# Shaping a nanobody against dihydrodipicolinate reductase

The target is bacterial 4-hydroxy-tetrahydrodipicolinate reductase, an enzyme of lysine biosynthesis.

Target sequence: MMNVLINGYLGKMGQAVVKAINDSDKFNLVCCVDINSEASDSNFSKLSEVREEVIRDTHCVIDFSNASGFMESAKFSLSNSIPFVSGSTGYSQANLDDIKHLADEKKVGVALCSNFSTGAILMSHIGSIAAKFYEYAELIESHHENKVDAPSGTSISIADAVSEGNPNRFKKVDSEVNKISNTRGGDGAGVNIHSLRLPGIIARHELIFGAKGENLTIIHNSSDRESFMPGVLLAAEHVVKNNEFIVGLENILGL

Starting nanobody: EVQLVESGGGLVRAGGSLRLSCAASLRSDTLVITSMGWFRQDPGKEREFVAAIRWYLGRTSYPDSVKGRFTISKDNARNAVYLQMNNLKPEDTAVYYCAVRGSDQKTGLSQYYWGQGTQVTVSS

Here is the predicted structure of the unmutated complex.
């Protein structure tokens, strides 16, 4: 039974983690921290409010906050020799190096992942393998109409991984006639990315490689934040068993 | 966003050794190095992967053509990567490019950044 403290538990991902832990017979939720929390027996607004007996009973800290919450929870976790998992972003190289140094001193496992979707990671890995055999690739990402950013973070990660597989960049095909401007997509690390925003679409990523006489298409559909939970829980299990400093879920998956 | 300084190229006889160095200077305070590596290119040919190292995990990768002869290493404090090339063959003659994969934590965009290249020439 793994005892977990969640930092950032009131956010959308934090709530999904709460539910996943409560639904598991392998994990136990011992503490929740969020700046927006009302104080209770096990819920706090500050990590400094967490009692020493709770700290001693905690096997892993899981963080889904922001750059400052990441630094606070990482330092809290590692200073108490507790393995640490985070899905927060916005930190710098210097921040990461500081946390790496502390993790090494304390000999404590850390996993920092901007994406916990095993399917998206596999898609990226398979795409990077395929990329060495194709000179043409394009990516379509489709999301609900309320998504505020484009292209999706997942599509940027896929394009990055695919570009690693073909570092000389994919060939760009220019249209001699552009009847409507900006219809050939945006450039994501040498891969054209096309972003659709429609009601009835949750999250879909379609990577298409083209060659003479064929194409190869890899598709991933995601319908719920639940799809991230196996990756989160796997990362927690990994860092408790191993004192490695992991950046990216693919490094836990052996990819 | 990233400036790469390469050194260590030159002329060497077959069977000899060279050590390449590359240091990265980051201009963005939210850019994170995720891997560094080396690629090489002969005139008129495609750029070929040579070696890579995962910046925090330390896992290395090599193609079969250099495995056992080339060793990549890193110095995280200096944002530097090194390529020890042993038992060099005339086929290893190429311009060697340092490459950095950086992830911008604000935009989520990851990109390759490339050095100017350093010539390695292996004579018979």
């Amino acid at each position: 039974m793994m005892n977990v403290l969640i930092n950032g538990y009131l956010g959308k991902m934090g709530q999904a983690v709460v539910k996943a832990i409560n639904d598991s017979d392998k994990f136990n939720l011992v503490c929740c921290v969020d700046i927006n929390s009302e104080a209770s027996d096990s819920n706090f607004s500050k990590l400094s409010e967490v009692r020493e007996e709770v700290i001693r009973d905690t096997h892993c800290v899981i963080d889904f906050s922001n750059a400052s919450g990441f630094m606070e929870s990482a330092k809290f976790s590692l200073s108490n020799s507790i393995p640490f998992v985070s899905g927060s972003t916005g930190y710098s190289q210097a921040n990461l190096d500081d946390i790496k140094h502390l993790a090494d001193e304390k000999k404590v496992g850390v996993a920092l992942c901007s994406n916990f979707s095993t399917g998206a990671i596999l898609m990226s890995h398979i795409g990077s393998i395929a990329a060495k055999f194709y000179e043409y690739a394009e990516l379509i990402e489709s999301h609900h109409e309320n998504k505020v950013d484009a292209p999706s973070g997942t599509s940027i990660s896929i394009a990055d991984a695919v570009s690693e597989g073909n570092p000389n960049r994919f060939k760009k095909v220019d249209s001699e006639v552009n009847k409507i401007s900006n219809t050939r997509g945006g450039d994501g690390a040498g891969v054209n990315i096309h972003s659709l925003r429609l009601p009835g679409i949750i999250a879909r990523h379609e990577l298409i490689f083209g060659a003479k006489g064929e194409n190869l298409t890899i598709i991933h559909n995601s319908s719920d934040r639940e799809s991230f939970m196996p990756g989160v829980l796997l990362a927690a299990e990994h860092v408790v068993k191993n004192n490695e400093f992991i950046v990216g879920l693919e490094n836990i998956l052996g990819l | 966003e990233v400036q790469l300084v390469e050194s260590g190229g030159g002329l060497v006889r077959a069977g000899g050794s060279l050590r390449l160095s590359c240091a990265a200077s980051l201009r963005s305070d939210t850019l994170v190095i995720t891997s560094m590596g080396w690629f090489r290119q002969d005139p008129g040919k495609e750029r070929e992967f040579v070696a890579a190292i995962r910046w925090y995990l330390g896992r290395t990768s090599y193609p079969d053509s250099v495995k056992g002869r080339f060793t990549i290493s890193k110095d995280n404090a200096r944002n530097a990567v090194y390529l020890q090339m042993n038992n060099l063959k005339p086929e290893d003659t190429a311009v060697y490019y340092c490459a950095v994969r950086g992830s911008d934590q604000k935009t989520g965009l990851s990109q390759y950044y490339w050095g100017q290249g350093t010539q390695v020439t292996v004579s018979s």

All structures and binding outcomes here are computed, not measured. Residues are numbered sequentially along each chain, without an antibody numbering scheme.

The starting binder, our initial lead, rests its CDR1 loop against target Y91 and Q93. In CDR2, Y56 lies among target L96, K100, F245 and V247. CDR3 reaches the helix carrying target I156, D160 and E164, where binder R101 forms a salt bridge with D160.

## The CDR2 and CDR3 contacts

Problem: The mutant changes R to K at position 59, G to A at 108 and S to P at 110. Binder R59 grazes target N251 and L255, G108 has no steady partner, and S110 grazes I156 and D160. What happens to the strength of the complex?

Solution: It is predicted to weaken. No reliable pose emerges, so contacts cannot explain why. Alanine and proline both restrict the backbone, which may not suit CDR3.

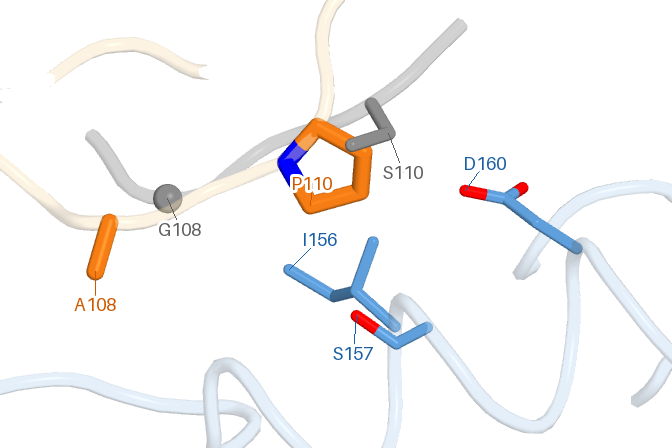
Binder S110P and G108A near target I156, S157 and D160, with old side chains gray, new ones orange and target residues blue. Here and below, any dashes link polar atoms that lie close in one sampled model; the text goes by what most predictions agree on, which may be fewer bonds.

Problem: Take Y to H at position 56 and Y to N at 112. Binder Y56 hydrogen-bonds to target Q93 and D97 and lies against L96, K100, F245 and V247; Y112 touches E164. Does the pair help, hurt or do neither?

Solution: It hurts predicted binding badly, leaving no dependable pose. Both replacements are smaller and more polar, so lost packing is plausible at either site.

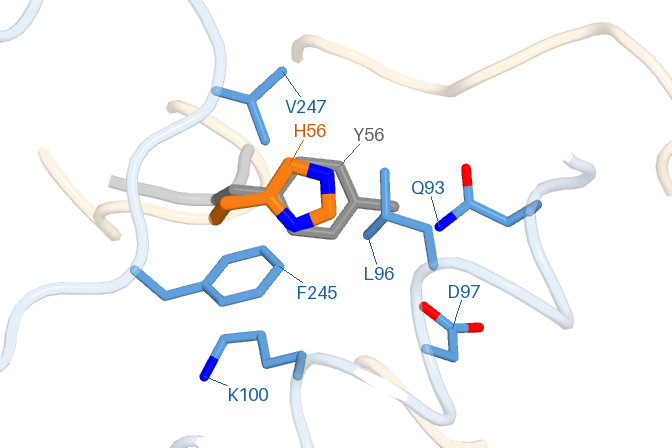
Binder Y56H with target Q93, L96, D97, K100, F245 and V247.

Problem: The only edit is S to L at position 110, where serine brushes target I156 and D160. Which way does affinity shift?

Solution: Predicted affinity drops steeply, and the binder's placement becomes uncertain. Leucine may fit poorly here in this lead.

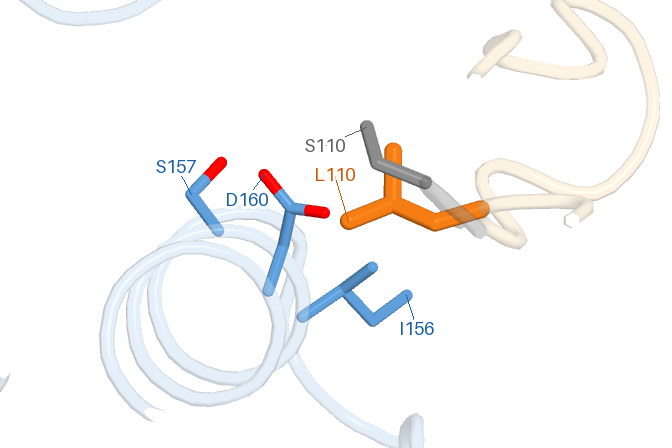
Binder S110L near target I156, S157 and D160.

## CDR1 and its neighboring loops

Problem: Binder V32 rests on target Y91. Weaker or stronger: the binder with V to I at position 32?

Solution: Stronger, by prediction, and this mutant becomes the current lead. I32 touches target Y91, S92, Q93 and L96, so its extra carbon probably improves packing in this setting.

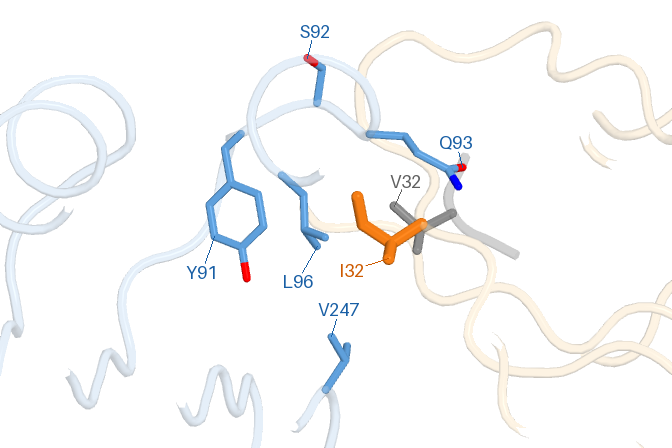
Binder V32I with target Y91, S92, Q93, L96 and V247.

Problem: Try L to M at position 26, L to G at 31 and I to A at 32. Binder L26 leans on target Q93, L31 skims it, and I32 covers Y91, S92, Q93 and L96. Would this compromise the binder's hold?

Solution: Yes, severely in the model, which finds no trustworthy pose. Shrinking two adjacent side chains may remove packing and loosen CDR1, though no edit is isolated.

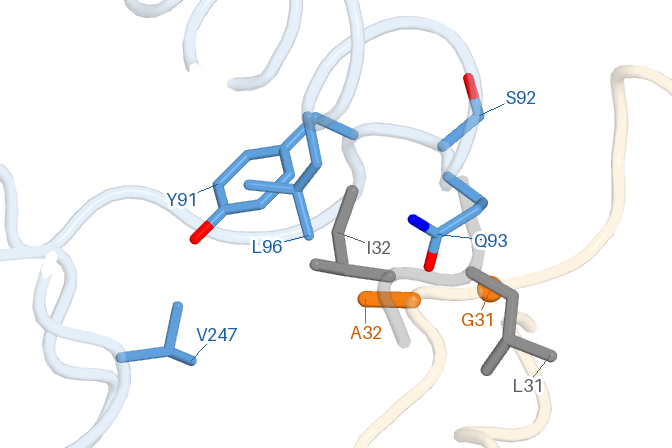
Binder I32A and L31G near target Y91, S92, Q93, L96 and V247.

Problem: Imagine the current lead with L to S at position 57 and S to V at 110. In that lead, L57 contacts target E244, I246 and N251, and the S110 backbone hydrogen-bonds to S157. How would affinity compare?

Solution: Expected affinity is far lower. Without a convincing pose, the contacts cannot say which edit is responsible.

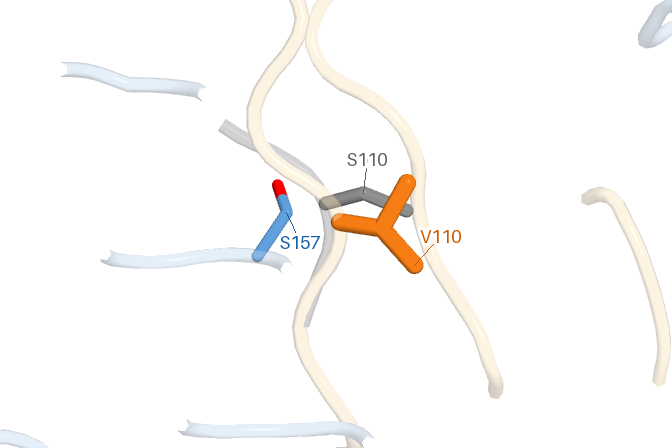
Binder S110V, overlaid on the earlier pose, near target S157.

Problem: Now take Y to I at position 56 and Y to F at 112. Binder Y56 bonds to target Q93 and D97 from its hydrophobic patch; Y112 touches D160 and E164, with a backbone hydrogen bond to D160. What does this do to the complex?

Solution: It weakens greatly in the prediction, with no settled pose. Both hydroxyls and one aromatic ring disappear, and any of those losses could matter.

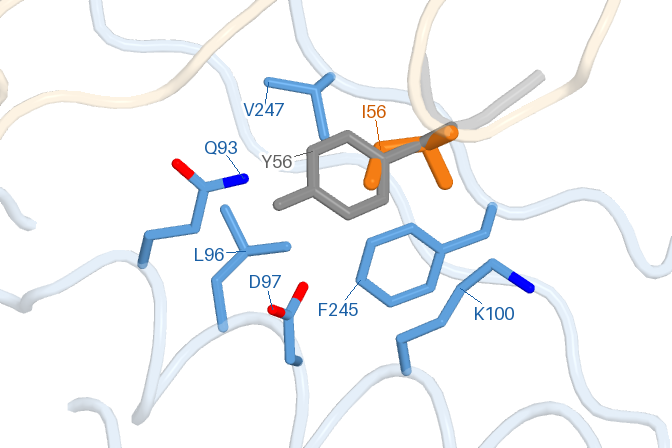
Binder Y56I, overlaid on the earlier pose, with target Q93, L96, D97, K100, F245 and V247.

Problem: The edits are T to K at position 34 and L to S at 57. Binder T34 just reaches target V247, while L57 lies against E244, I246 and N251. Helpful, harmful or neutral?

Solution: About neutral for predicted binding, so the lead stays. The pose shifts: K34 forms a salt bridge with target D160, R101 bonds to the D160 backbone, and S57 only grazes N251. Binder E46 loses its hydrogen bond to N168, and Y112 leaves E164. Gains and losses may cancel.

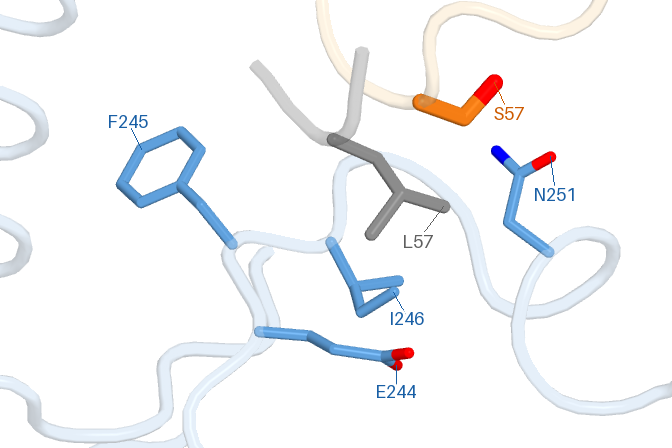
Binder L57S with target E244, F245, I246 and N251.

Problem: Consider I to M at position 32 and Y to W at 56. Binder I32 spans target Y91 to Q93 and L96; Y56 also meets Q93 and L96, plus D97, K100, F245 and V247. Does affinity rise, fall or hold?

Solution: Computed affinity falls sharply, and no clear pose remains. Tryptophan may crowd the site, or flexible methionine may pack less well than isoleucine.

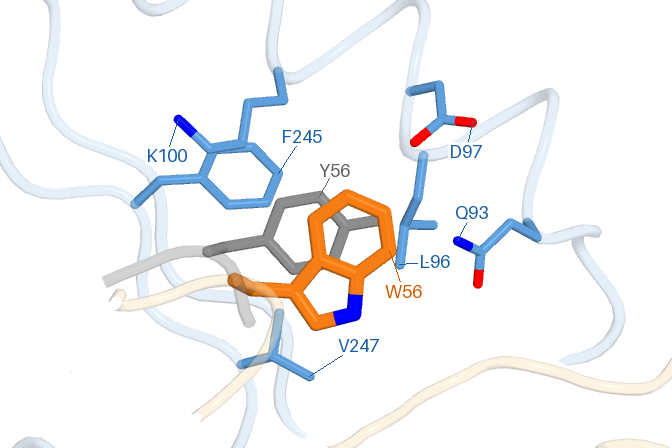
Binder Y56W with target Q93, L96, D97, K100, F245 and V247.

## Around the acidic helix

Problem: This mutant has T to K at position 34, S to K at 103 and S to V at 110. Binder T34 skims target V247, S103 skims S114, and the S110 backbone bonds to S157. Is it weaker or stronger?

Solution: It is predicted to be stronger, and all three edits enter the current lead. K34 pairs with target D160, K103 hydrogen-bonds to S114, and V110 rests on D160. Binder L31 gains a backbone hydrogen bond with Q93, and framework F49 engages P167 and N168, while the E46–N168 and Y112–E164 contacts go. Added positive charge plausibly suits the acidic helix, but K34 and V110 each brought no gain when paired with S57, so credit stays with the combination.

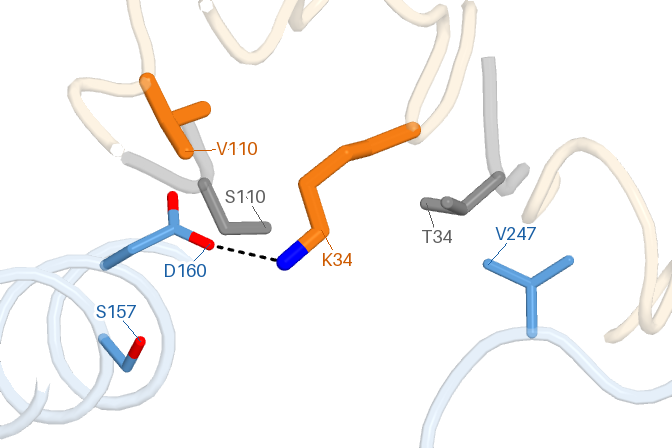
Binder S110V and T34K with target S157, D160 and V247.

Problem: Binder V110 sits against target D160. Would V to F at position 110 compromise the hold?

Solution: Yes, the modelled hold weakens. F110 touches target I156 and D160, and binder Q105 bonds to the G90 and Y91 backbone. However, the K34–D160 salt bridge, L31–Q93 bond and F49–P167 packing vanish. Accommodating the ring probably disturbs the wider interface.

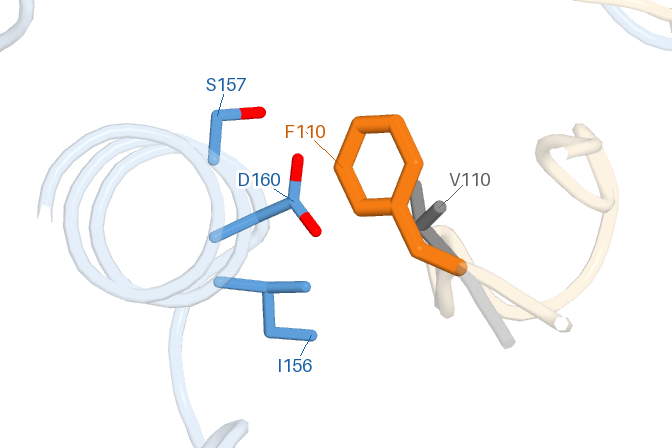
Binder V110F with target I156, S157 and D160.

Problem: Imagine the current lead with only V to N at position 110, replacing the valine that contacts target D160. How would affinity compare?

Solution: Predicted affinity is much lower. N110 hydrogen-bonds to target D160 and binder Y112 to E164, but the same K34, L31 and F49 contacts are lost. Asparagine may compete with K34 for D160, a poor trade despite the new bonds.

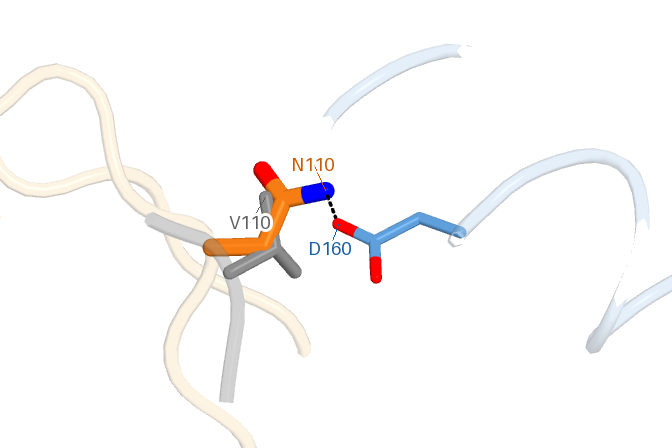
Binder V110N with target D160.

Problem: Take R to S at position 101, L to W at 109 and V to Y at 110. Binder R101 forms salt bridges with target D160 and E164, L109 touches I156, and V110 touches D160. What happens to binding strength?

Solution: It is expected to fall a long way, with no credible pose. Lost charge pairing, two bulky rings or both could be responsible.

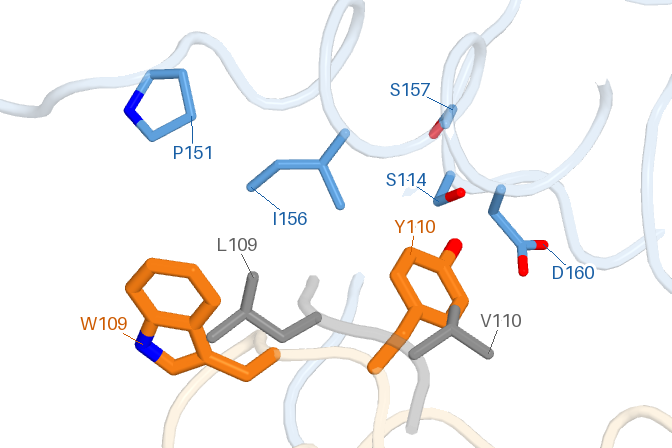
Binder V110Y and L109W, overlaid on the earlier pose, near target S114, P151, I156, S157 and D160.

## Across the three binding loops

Problem: The edits are I to V at position 32 and L to S at 57. Binder I32 contacts target Y91, S92, Q93 and L96; L57 now lies against only N251. Do they help, hurt or do neither?

Solution: They help predicted binding, and both are carried forward. V32 keeps target Y91, S92 and L96, while S57 only brushes N251. These reduced contacts do not explain the gain. Since isoleucine won earlier, the preference at 32 may depend on the surrounding residues.

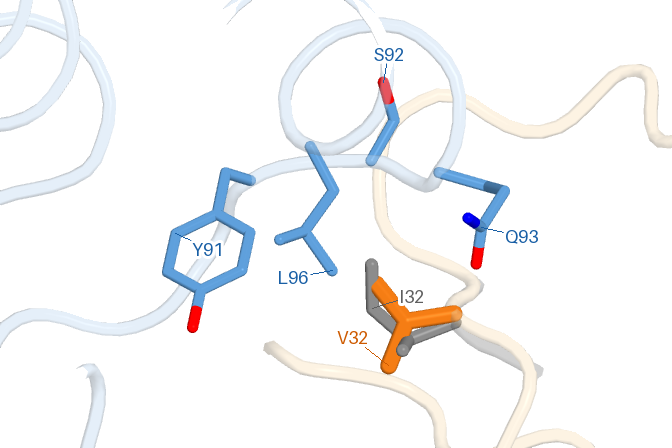
Binder I32V with target Y91, S92, Q93 and L96.

Problem: Binder R101 pairs with target D160 and E164. Which way does R to L at position 101 move affinity?

Solution: Steeply downward in the prediction, leaving the pose unresolved. Leucine cannot pair with either carboxylate, so this lone edit suggests that arginine's charge and reach anchor the binder.

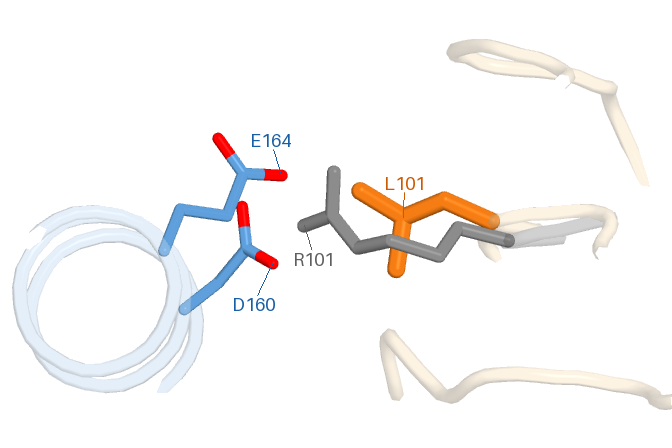
Binder R101L with target D160 and E164.

## What this target wants

The best design carries K34, S57, K103 and V110, with V32 restored. It has a confidently modelled interface and far better predicted binding than the start.

Final sequence: EVQLVESGGGLVRAGGSLRLSCAASLRSDTLVIKSMGWFRQDPGKEREFVAAIRWYSGRTSYPDSVKGRFTISKDNARNAVYLQMNNLKPEDTAVYYCAVRGKDQKTGLVQYYWGQGTQVTVSS

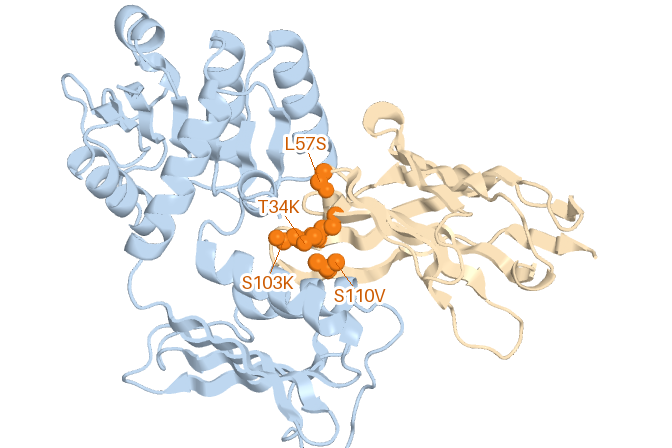
The whole final complex, target pale blue and binder pale orange, with side chains that differ from the start as orange spheres.

The predictions favor positive charge facing target D160 and E164. Binder R101 has the clearest support, joined by K34 at D160 and R54 at E164. Nearby, L109 covers target I156 and K103 bonds to S114.

On the other side, they favor valine or isoleucine at binder position 32, against target Y91 and L96, with CDR1 backbone bonds to S92 and Q93. Tyrosine at 56 offers both a ring for L96, F245 and V247 and a hydrogen bond to Q93. Every mutant replacing it fares far worse, although each carries another edit too.

At binder position 110, the predictions favor compact, nonpolar valine in the company of K34 and K103. They disfavor leucine, phenylalanine or asparagine there, a hydrophobic replacement for R101, and new local contacts that come at the cost of established ones elsewhere.